Mutating a minibinder against a SPOR domain-containing protein

The starting design was a helical minibinder of 90 residues, set against a SPOR domain-containing protein from an unclassified Azospirillum. Its third and fourth helices lay across the target's strands and an adjoining helix, with acidic side chains meeting the target's arginines and lysines. All structures and effects on binding described here were predicted by computer, not measured.

Target sequence: RAAPAATPAPTPAVVGGSGGWRVQLASVRSEGEAAAEWRRLAGRHSDALGGLSMHVAKVDLGPKGVFYRVQGAGADEARAKSVCAQLRAQNVGCVVVRP

Starting design: NKIEEILKLAKKILSKKQRRIMKEYLEAFVENGIDEEGLNMVMSFVDDMIDAKSKKEKKILIKHYRKQLETADEELVDEFFDFMDRVVDQ

Co-folded model of the target and the binder:
């Protein structure tokens, strides 16, 4: 079997969708690491991540401690799915985060 | 309630029995400190699984969501995604 079936193209139907969607690229242990990881990924993958802004979400997991989620903010649904499809194709971690 | 929303969406890809199993995992996630954003990631996972066109694409989604989903109990996350992997292999 050649390549797998193409990833579904994002539907272009909705212009002006909400910008509340995010993509999550990594989860790290400090704010400094989060900022550094965002800069690295946004620089290396500017086609996918250009126009999104860094969003760092702190989460406290009790016994496991605190994590800092490295996210790109300001997408709509179609953009978030497209960004993650592009990044996953390059073996870069990416999940979609609903508003 | 977010768990109910996820299960409703999951009707498109899971049988009734499988949804009961998923419900147990989602409840355990909440007990083990998953936050609202974490549950939204699970909903996004289900949505992506519905749109996936092949087993290979579904396995890639499992890999990436497993890596990013956070609870106090990592073994629970692995068990959930092992369950989803078995669903895909049916």
């Amino acid at each position: 079997r050649a390549a797998p079936a193409a990833t579904p193209a994002p539907t272009p139907a909705v212009v002006g969708g909400s910008g509340g969607w995010r993509v999550q690229l990594a989860s790290v242990r400090s704010e400094g690491e989060a900022a550094a990881e965002w800069r690295r990924l946004a620089g290396r993958h500017s086609d996918a991540l250009g126009g999104l802004s860094m969003h760092v979400a702190k989460v406290d997991l009790g016994p496991k401690g605190v994590f800092y989620r490295v996210q790109g903010a300001g997408a709509d649904e179609a953009r978030a799915k497209s960004v993650c499809a592009q990044l996953r194709a390059q073996n870069v971690g990416c999940v979609v985060v609903r508003p | 309630n977010k768990i109910e929303e996820i299960l409703k969406l999951a009707k498109k890809i899971l049988s009734k029995k499988q949804r009961r199993i998923m419900k147990e995992y989602l409840e355990a996630f909440v007990e083990n400190g998953i936050d609202e954003e974490g549950l939204n990631m699970v909903m996004s996972f289900v949505d992506d699984m519905i749109d996936a066109k092949s087993k290979k694409e579904k396995k890639i989604l499992i890999k990436h969501y497993r890596k990013q989903l956070e609870t106090a109990d990592e073994e629970l996350v692995d068990e959930f995604f092992d369950f989803m992997d078995r669903v895909v292999d049916q």

The first trial was Y65→R, in the binder's fourth helix, where the tyrosine packed against target V95 and hydrogen-bonded to the backbone of V96. With this mutation, predicted binding was far looser, and the variant could not be placed with confidence. A flexible, charged side chain is probably a poor substitute for a ring on this nonpolar stretch of strand.

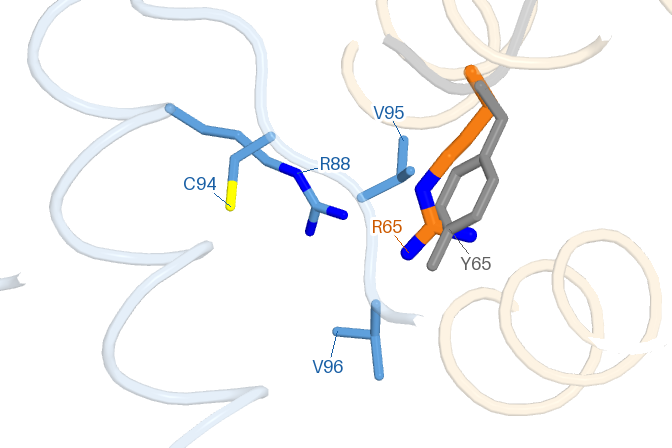
Y65→R, laid onto the earlier pose near target V95 and V96, with the old side chain gray, the new one orange and target residues blue. These views use one predicted model apiece and draw its polar contacts as dashes; a bond that most other predictions lack is treated as absent in the text.

The second trial made D47→L in the third helix. The aspartate formed a salt bridge with target K81 but also lay near the like-charged E77. Swapping in leucine left a much weaker predicted binder, with no reliable pose. Keeping the bridge may have mattered more than relieving the repulsion.

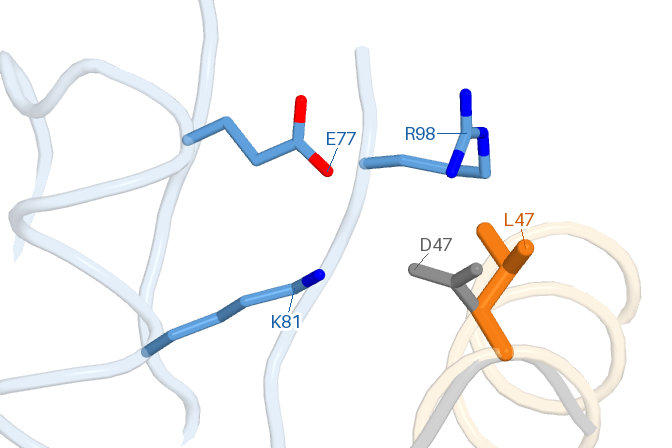
D47→L beside target E77, K81 and R98.

The third trial, D35→K, changed a binder loop residue that paired with target R69. It severely impaired modelled binding. The lysine found no lasting partner, and binder M41 also left R69, despite new contacts elsewhere. Positive charge was presumably unwelcome beside that arginine.

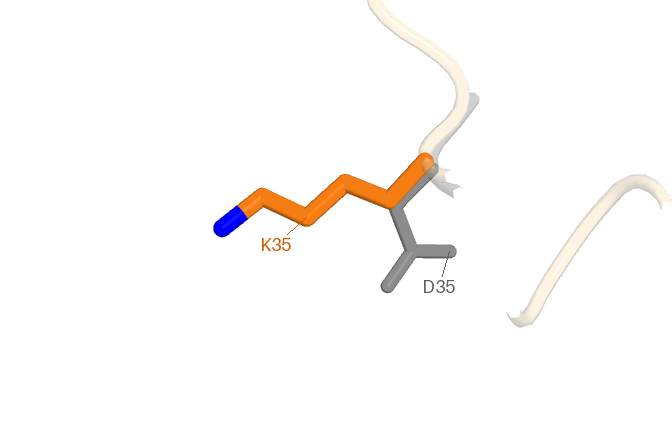
D35→K, with the old binder laid onto the new pose and no target residue near enough to draw.

The fourth trial combined K53→D, at a loop position with no steady target contact, and H64→N, where the fourth-helix histidine rested on target R88. The pair was predicted to favor complex formation, and both mutations entered the running best. Binder D53 remained out of contact, while N64 kept R88 and hydrogen-bonded to the backbone of target C94. Binder I60 and Q68 also gained packing, on target R88 and A26 respectively. The new hydrogen bond is a plausible cause, but neither mutation was tested alone.

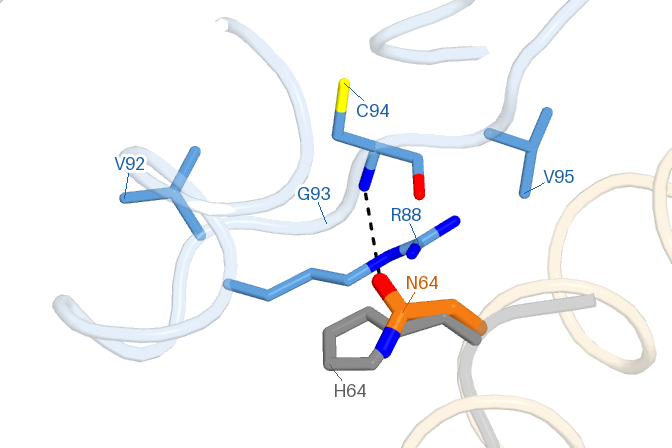
H64→N near target R88 and C94.

The fifth trial made M41→A, where the third-helix methionine packed on target Q24 and R69. With alanine there, computed binding was much looser, and no trustworthy pose emerged. A methyl group probably left empty the space that methionine had filled.

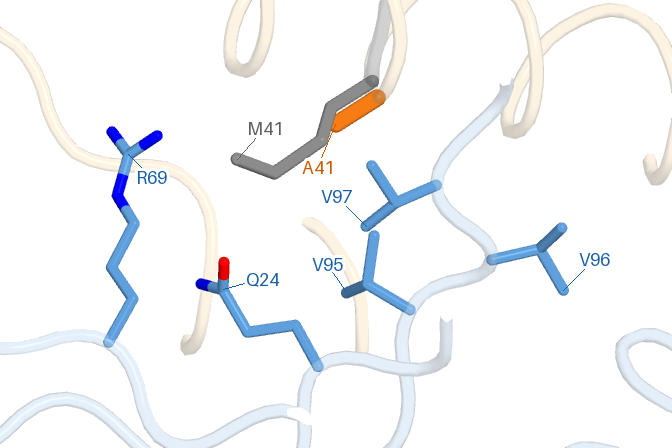
M41→A opposite target Q24, R69 and V97.

The sixth trial was E37→R. This third-helix glutamate bridged target R22 and R69, hydrogen-bonded to Q71 and lay against V97. Swapping in arginine gave a far weaker predicted binder, whose placement was uncertain. The reversal would remove the salt bridges and likely add repulsion from the target's arginines.

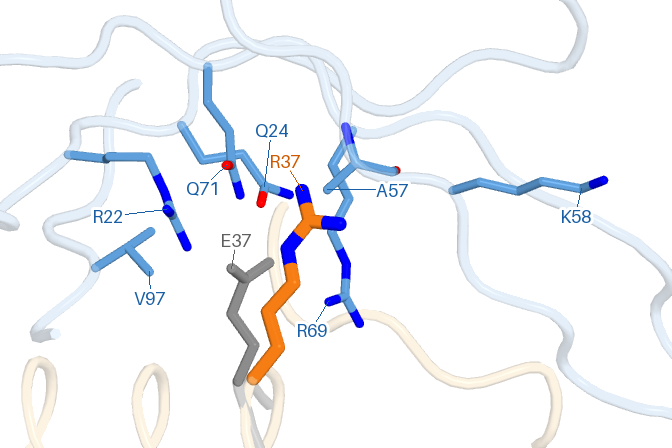
E37→R, laid onto the earlier pose near target R22, R69 and Q71.

In the seventh trial, E70→R replaced a binder loop glutamate that hydrogen-bonded to target S27, packed on L61 and paired with R69. The mutation impaired predicted binding. Arginine packed on target L61 and F67, but this apparently did not repay the lost polar contacts.

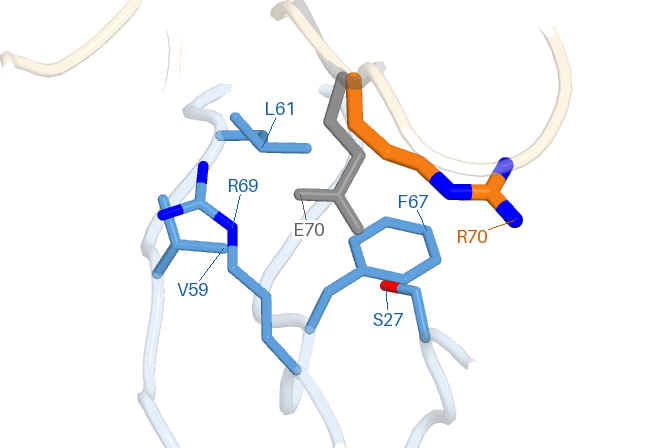
E70→R among target S27, L61, F67 and R69.

The eighth trial, E70→D, shortened that glutamate while keeping its charge. It was predicted to disfavor complex formation. The aspartate only grazed target L61 and engaged neither S27 nor R69. The position therefore seemed to need reach as well as negative charge.

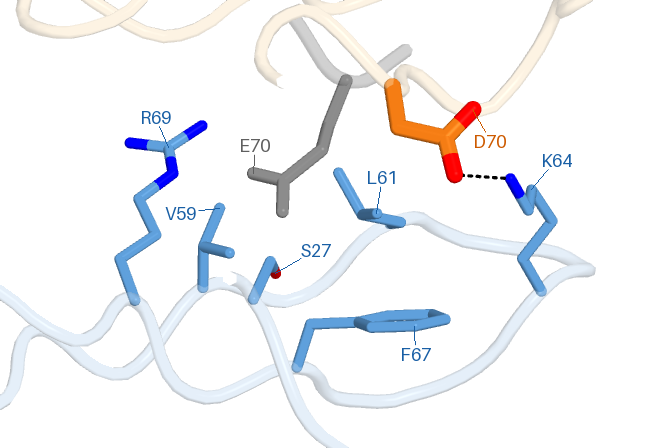
E70→D near target S27, L61 and R69.

The ninth trial joined M41→L and M43→D in the third helix. The first methionine touched target Q24 and R69, and the second touched R98. With both mutations, modelled binding was far looser. Binder L41 packed on target V97 instead, and D43 gained a salt bridge to R98, while binder Q68 lost its hold on target L25 and A26. Branched leucine may have fitted poorly, though the loss cannot be assigned to either mutation.

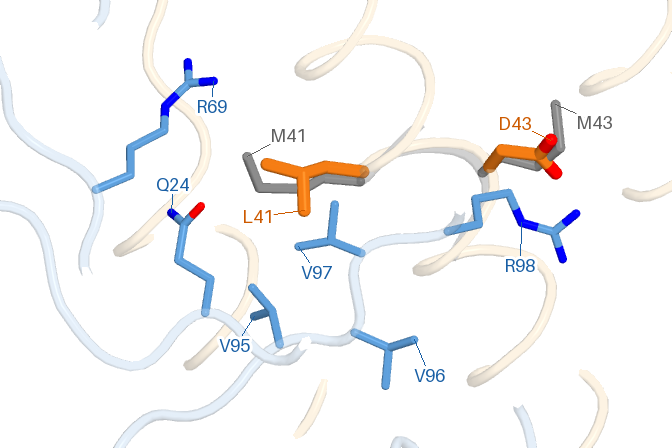
M41→L and M43→D near target Q24, R69, V97 and R98.

The tenth trial made E74→Y in the fifth helix, where the glutamate packed against target K64 and formed a salt bridge with it. Swapping in tyrosine left a weaker predicted binder. The ring scarcely reached the lysine, so in this design it probably offered little in exchange for the bridge.

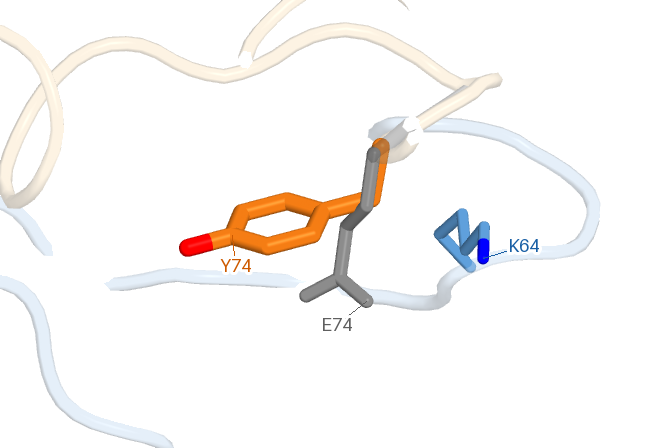
E74→Y beside target K64.

The eleventh trial, L61→Y, enlarged a residue of the binder's fourth helix that just brushed target R88. It greatly impaired computed binding. The tyrosine packed on R88, while binder Q68 lost target A26 and gained contacts with Q24. These changes do not explain so large a loss.

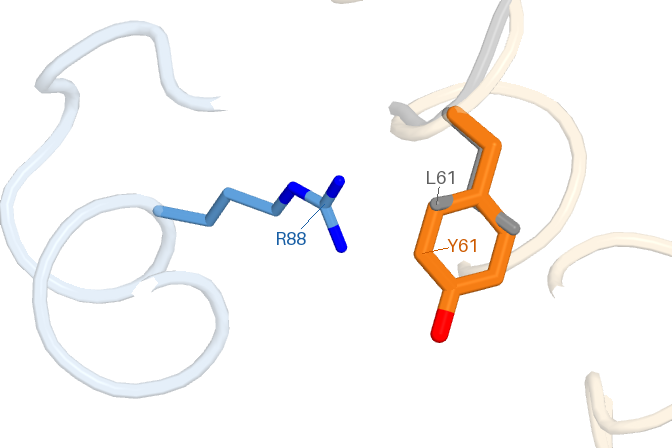
Binder L61→Y beside target R88.

The twelfth trial was I60→E, whose isoleucine packed on target R88 from the same helix. The mutation was expected to disfavor complex formation. Glutamate made only glancing contact with the arginine and no salt bridge. Nonpolar packing seemed more useful here than an opposite charge that failed to pair.

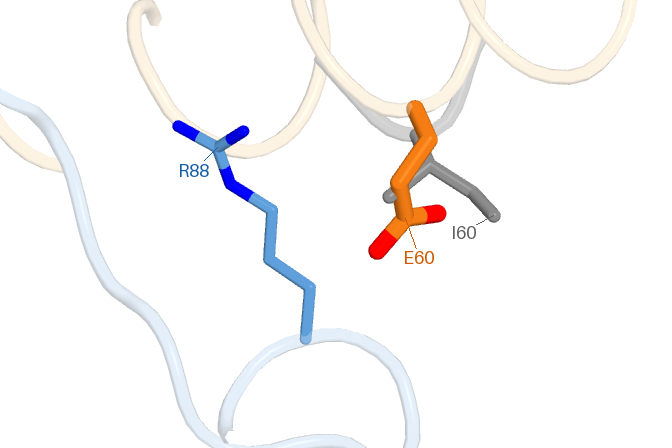
I60→E beside target R88.

The thirteenth trial combined Q68→I and E74→Q. The fourth-helix glutamine hydrogen-bonded to target Q24 and the backbone of L25 and packed on A26 and V95, while the glutamate paired with target K64. With these mutations, predicted binding was much looser. Binder I68 packed only on target Q24 and V95, Q74 hardly met the lysine, and binder Y65 lost its hydrogen bond to target V96. Isoleucine may have covered too little surface to replace glutamine, but the two effects could not be separated.

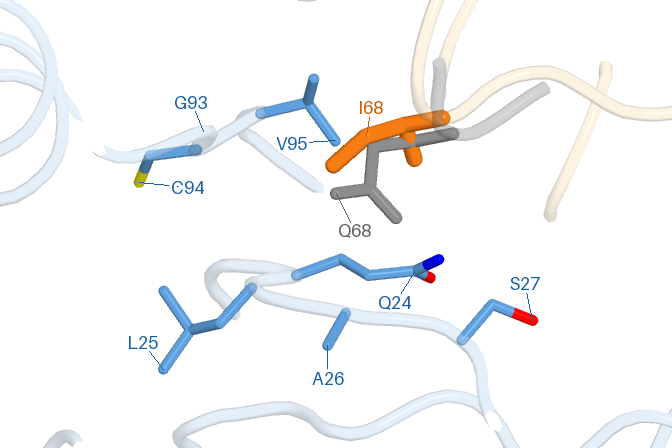
Q68→I near target Q24, L25, A26 and V95.

The fourteenth trial, E37→F, replaced the glutamate held by target R22, R69 and Q71. Swapping in phenylalanine gave a much weaker predicted binder with no dependable pose. Together with the arginine variant, this suggested that the site needed the carboxylate itself.

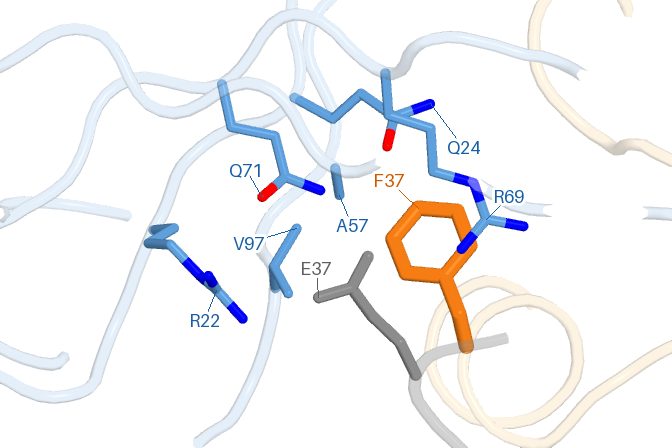
E37→F near target R22, R69 and Q71.

The fifteenth trial made Q68→F, at the glutamine that contacted target Q24, L25, A26 and V95. The mutation improved predicted binding and joined the running best. The ring gave up the hydrogen bonds but packed across all of those residues, and on target G93 and C94 besides. A broad, flat side chain apparently suited this surface, where the short, branched isoleucine had covered less.

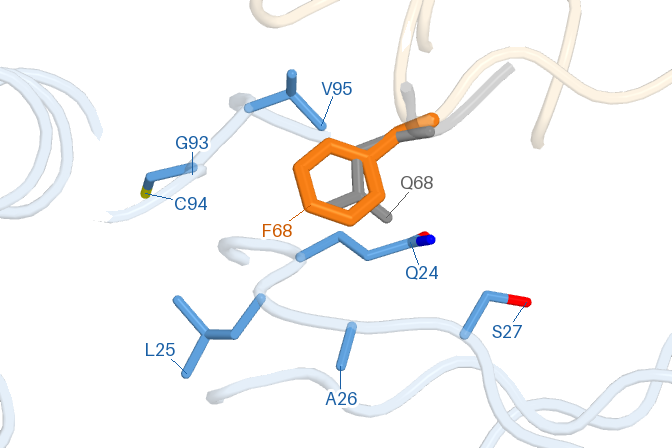
Q68→F over target Q24, L25, A26, G93, C94 and V95.

The sixteenth trial was K63→F, at a fourth-helix lysine that by then only skimmed target N91. Complex formation was predicted to be about unaffected, and the mutation was not kept. The phenylalanine made no steady contact, suggesting that the position contributed little.

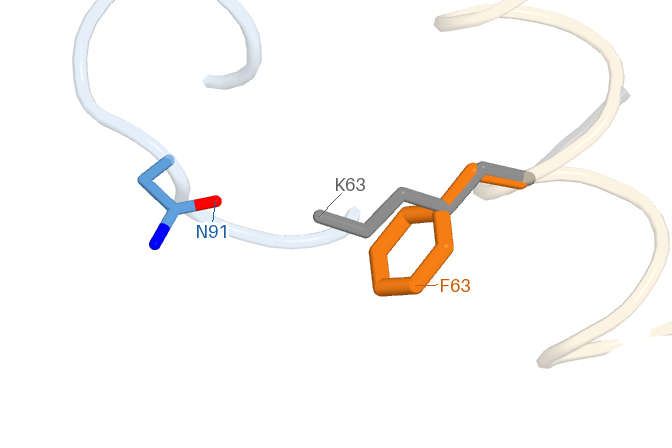
Binder K63→F near target N91.

The seventeenth trial, D48→E, lengthened the third-helix acid that paired with target R88. With glutamate there, modelled binding was tighter, and the variant became the running best. The salt bridge persisted, and binder M41 regained packing on target R69 that had lapsed with Q68→F. The extra methylene may have allowed a more comfortable bridge, although the contacts alone do not show this.

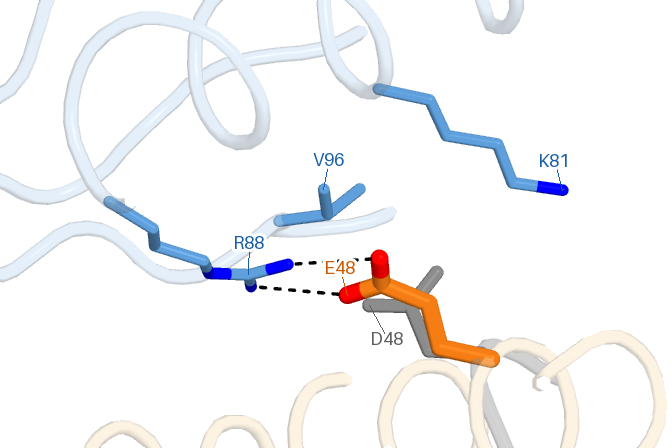
D48→E near target K81, R88 and V96.

The eighteenth trial repeated E74→Y on the current running best, whose glutamate still paired with target K64. Swapping in tyrosine left an about equally good predicted binder, and it was not carried forward. This time the ring packed on the lysine, perhaps offsetting the lost bridge. The effect of a mutation could thus depend on the rest of the design.

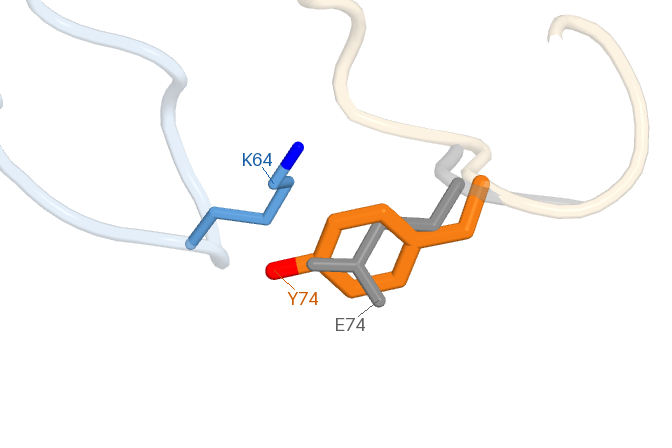
E74→Y beside target K64.

The nineteenth trial made A72→T, in a binder loop where alanine lightly touched target L61, P63 and K64. It had essentially no effect on computed binding and was not kept. Threonine packed on target L61, while binder M41 lost contact with target R69, so small gains and losses may have cancelled.

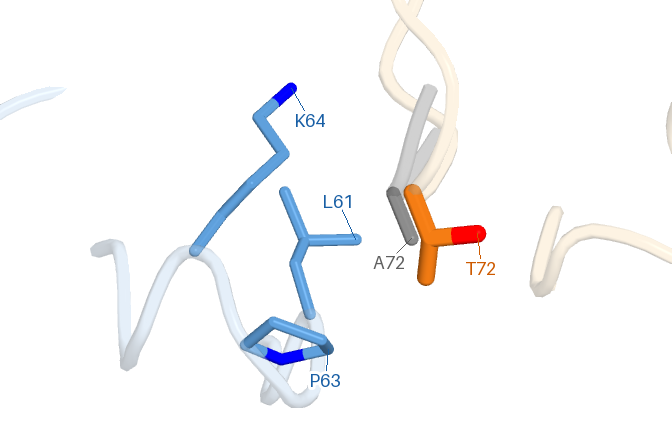
A72→T near target L61, P63 and K64.

The best design overall came from the seventeenth trial and carried D48→E, K53→D, H64→N and Q68→F. It was predicted to bind far better than the starting design, with a confidently modelled interface.

Final design: NKIEEILKLAKKILSKKQRRIMKEYLEAFVENGIDEEGLNMVMSFVDEMIDADSKKEKKILIKNYRKFLETADEELVDEFFDFMDRVVDQ

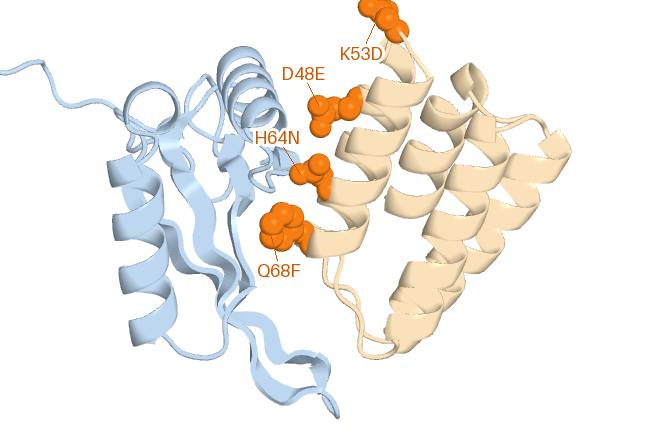
The final complex, with the target pale blue, the binder pale orange and side chains that differ from the start as orange spheres.

For this target, the predictions favor an aromatic center flanked by well-placed acids. At the center, binder F68 covers the target surface formed by Q24 to A26 and G93 to V95, and binder Y65 packs on target V95 while bonding to the backbone of V96. Methionine is favored at binder position 41, near target R69 and V97, and isoleucine at 60, against target R88. Binder N64 adds a hydrogen bond to the backbone of target C94, though its separate worth is untested.

Around this center, the predictions favor binder D35, E37 and E70 facing target R69, with E37 also reaching R22, along with binder D47 facing target K81 and E48 facing R88. Length matters as well as charge, since glutamate outperformed aspartate at both 48 and 70. Binder positions 63 and 72 appear tolerant, and 74 only in some designs. The changes to avoid are positive charge at binder positions 35, 37, 65 or 70, a nonpolar replacement for the acid at 37 or 47, a small side chain at 41, an acid at 60 and a bulky ring at 61.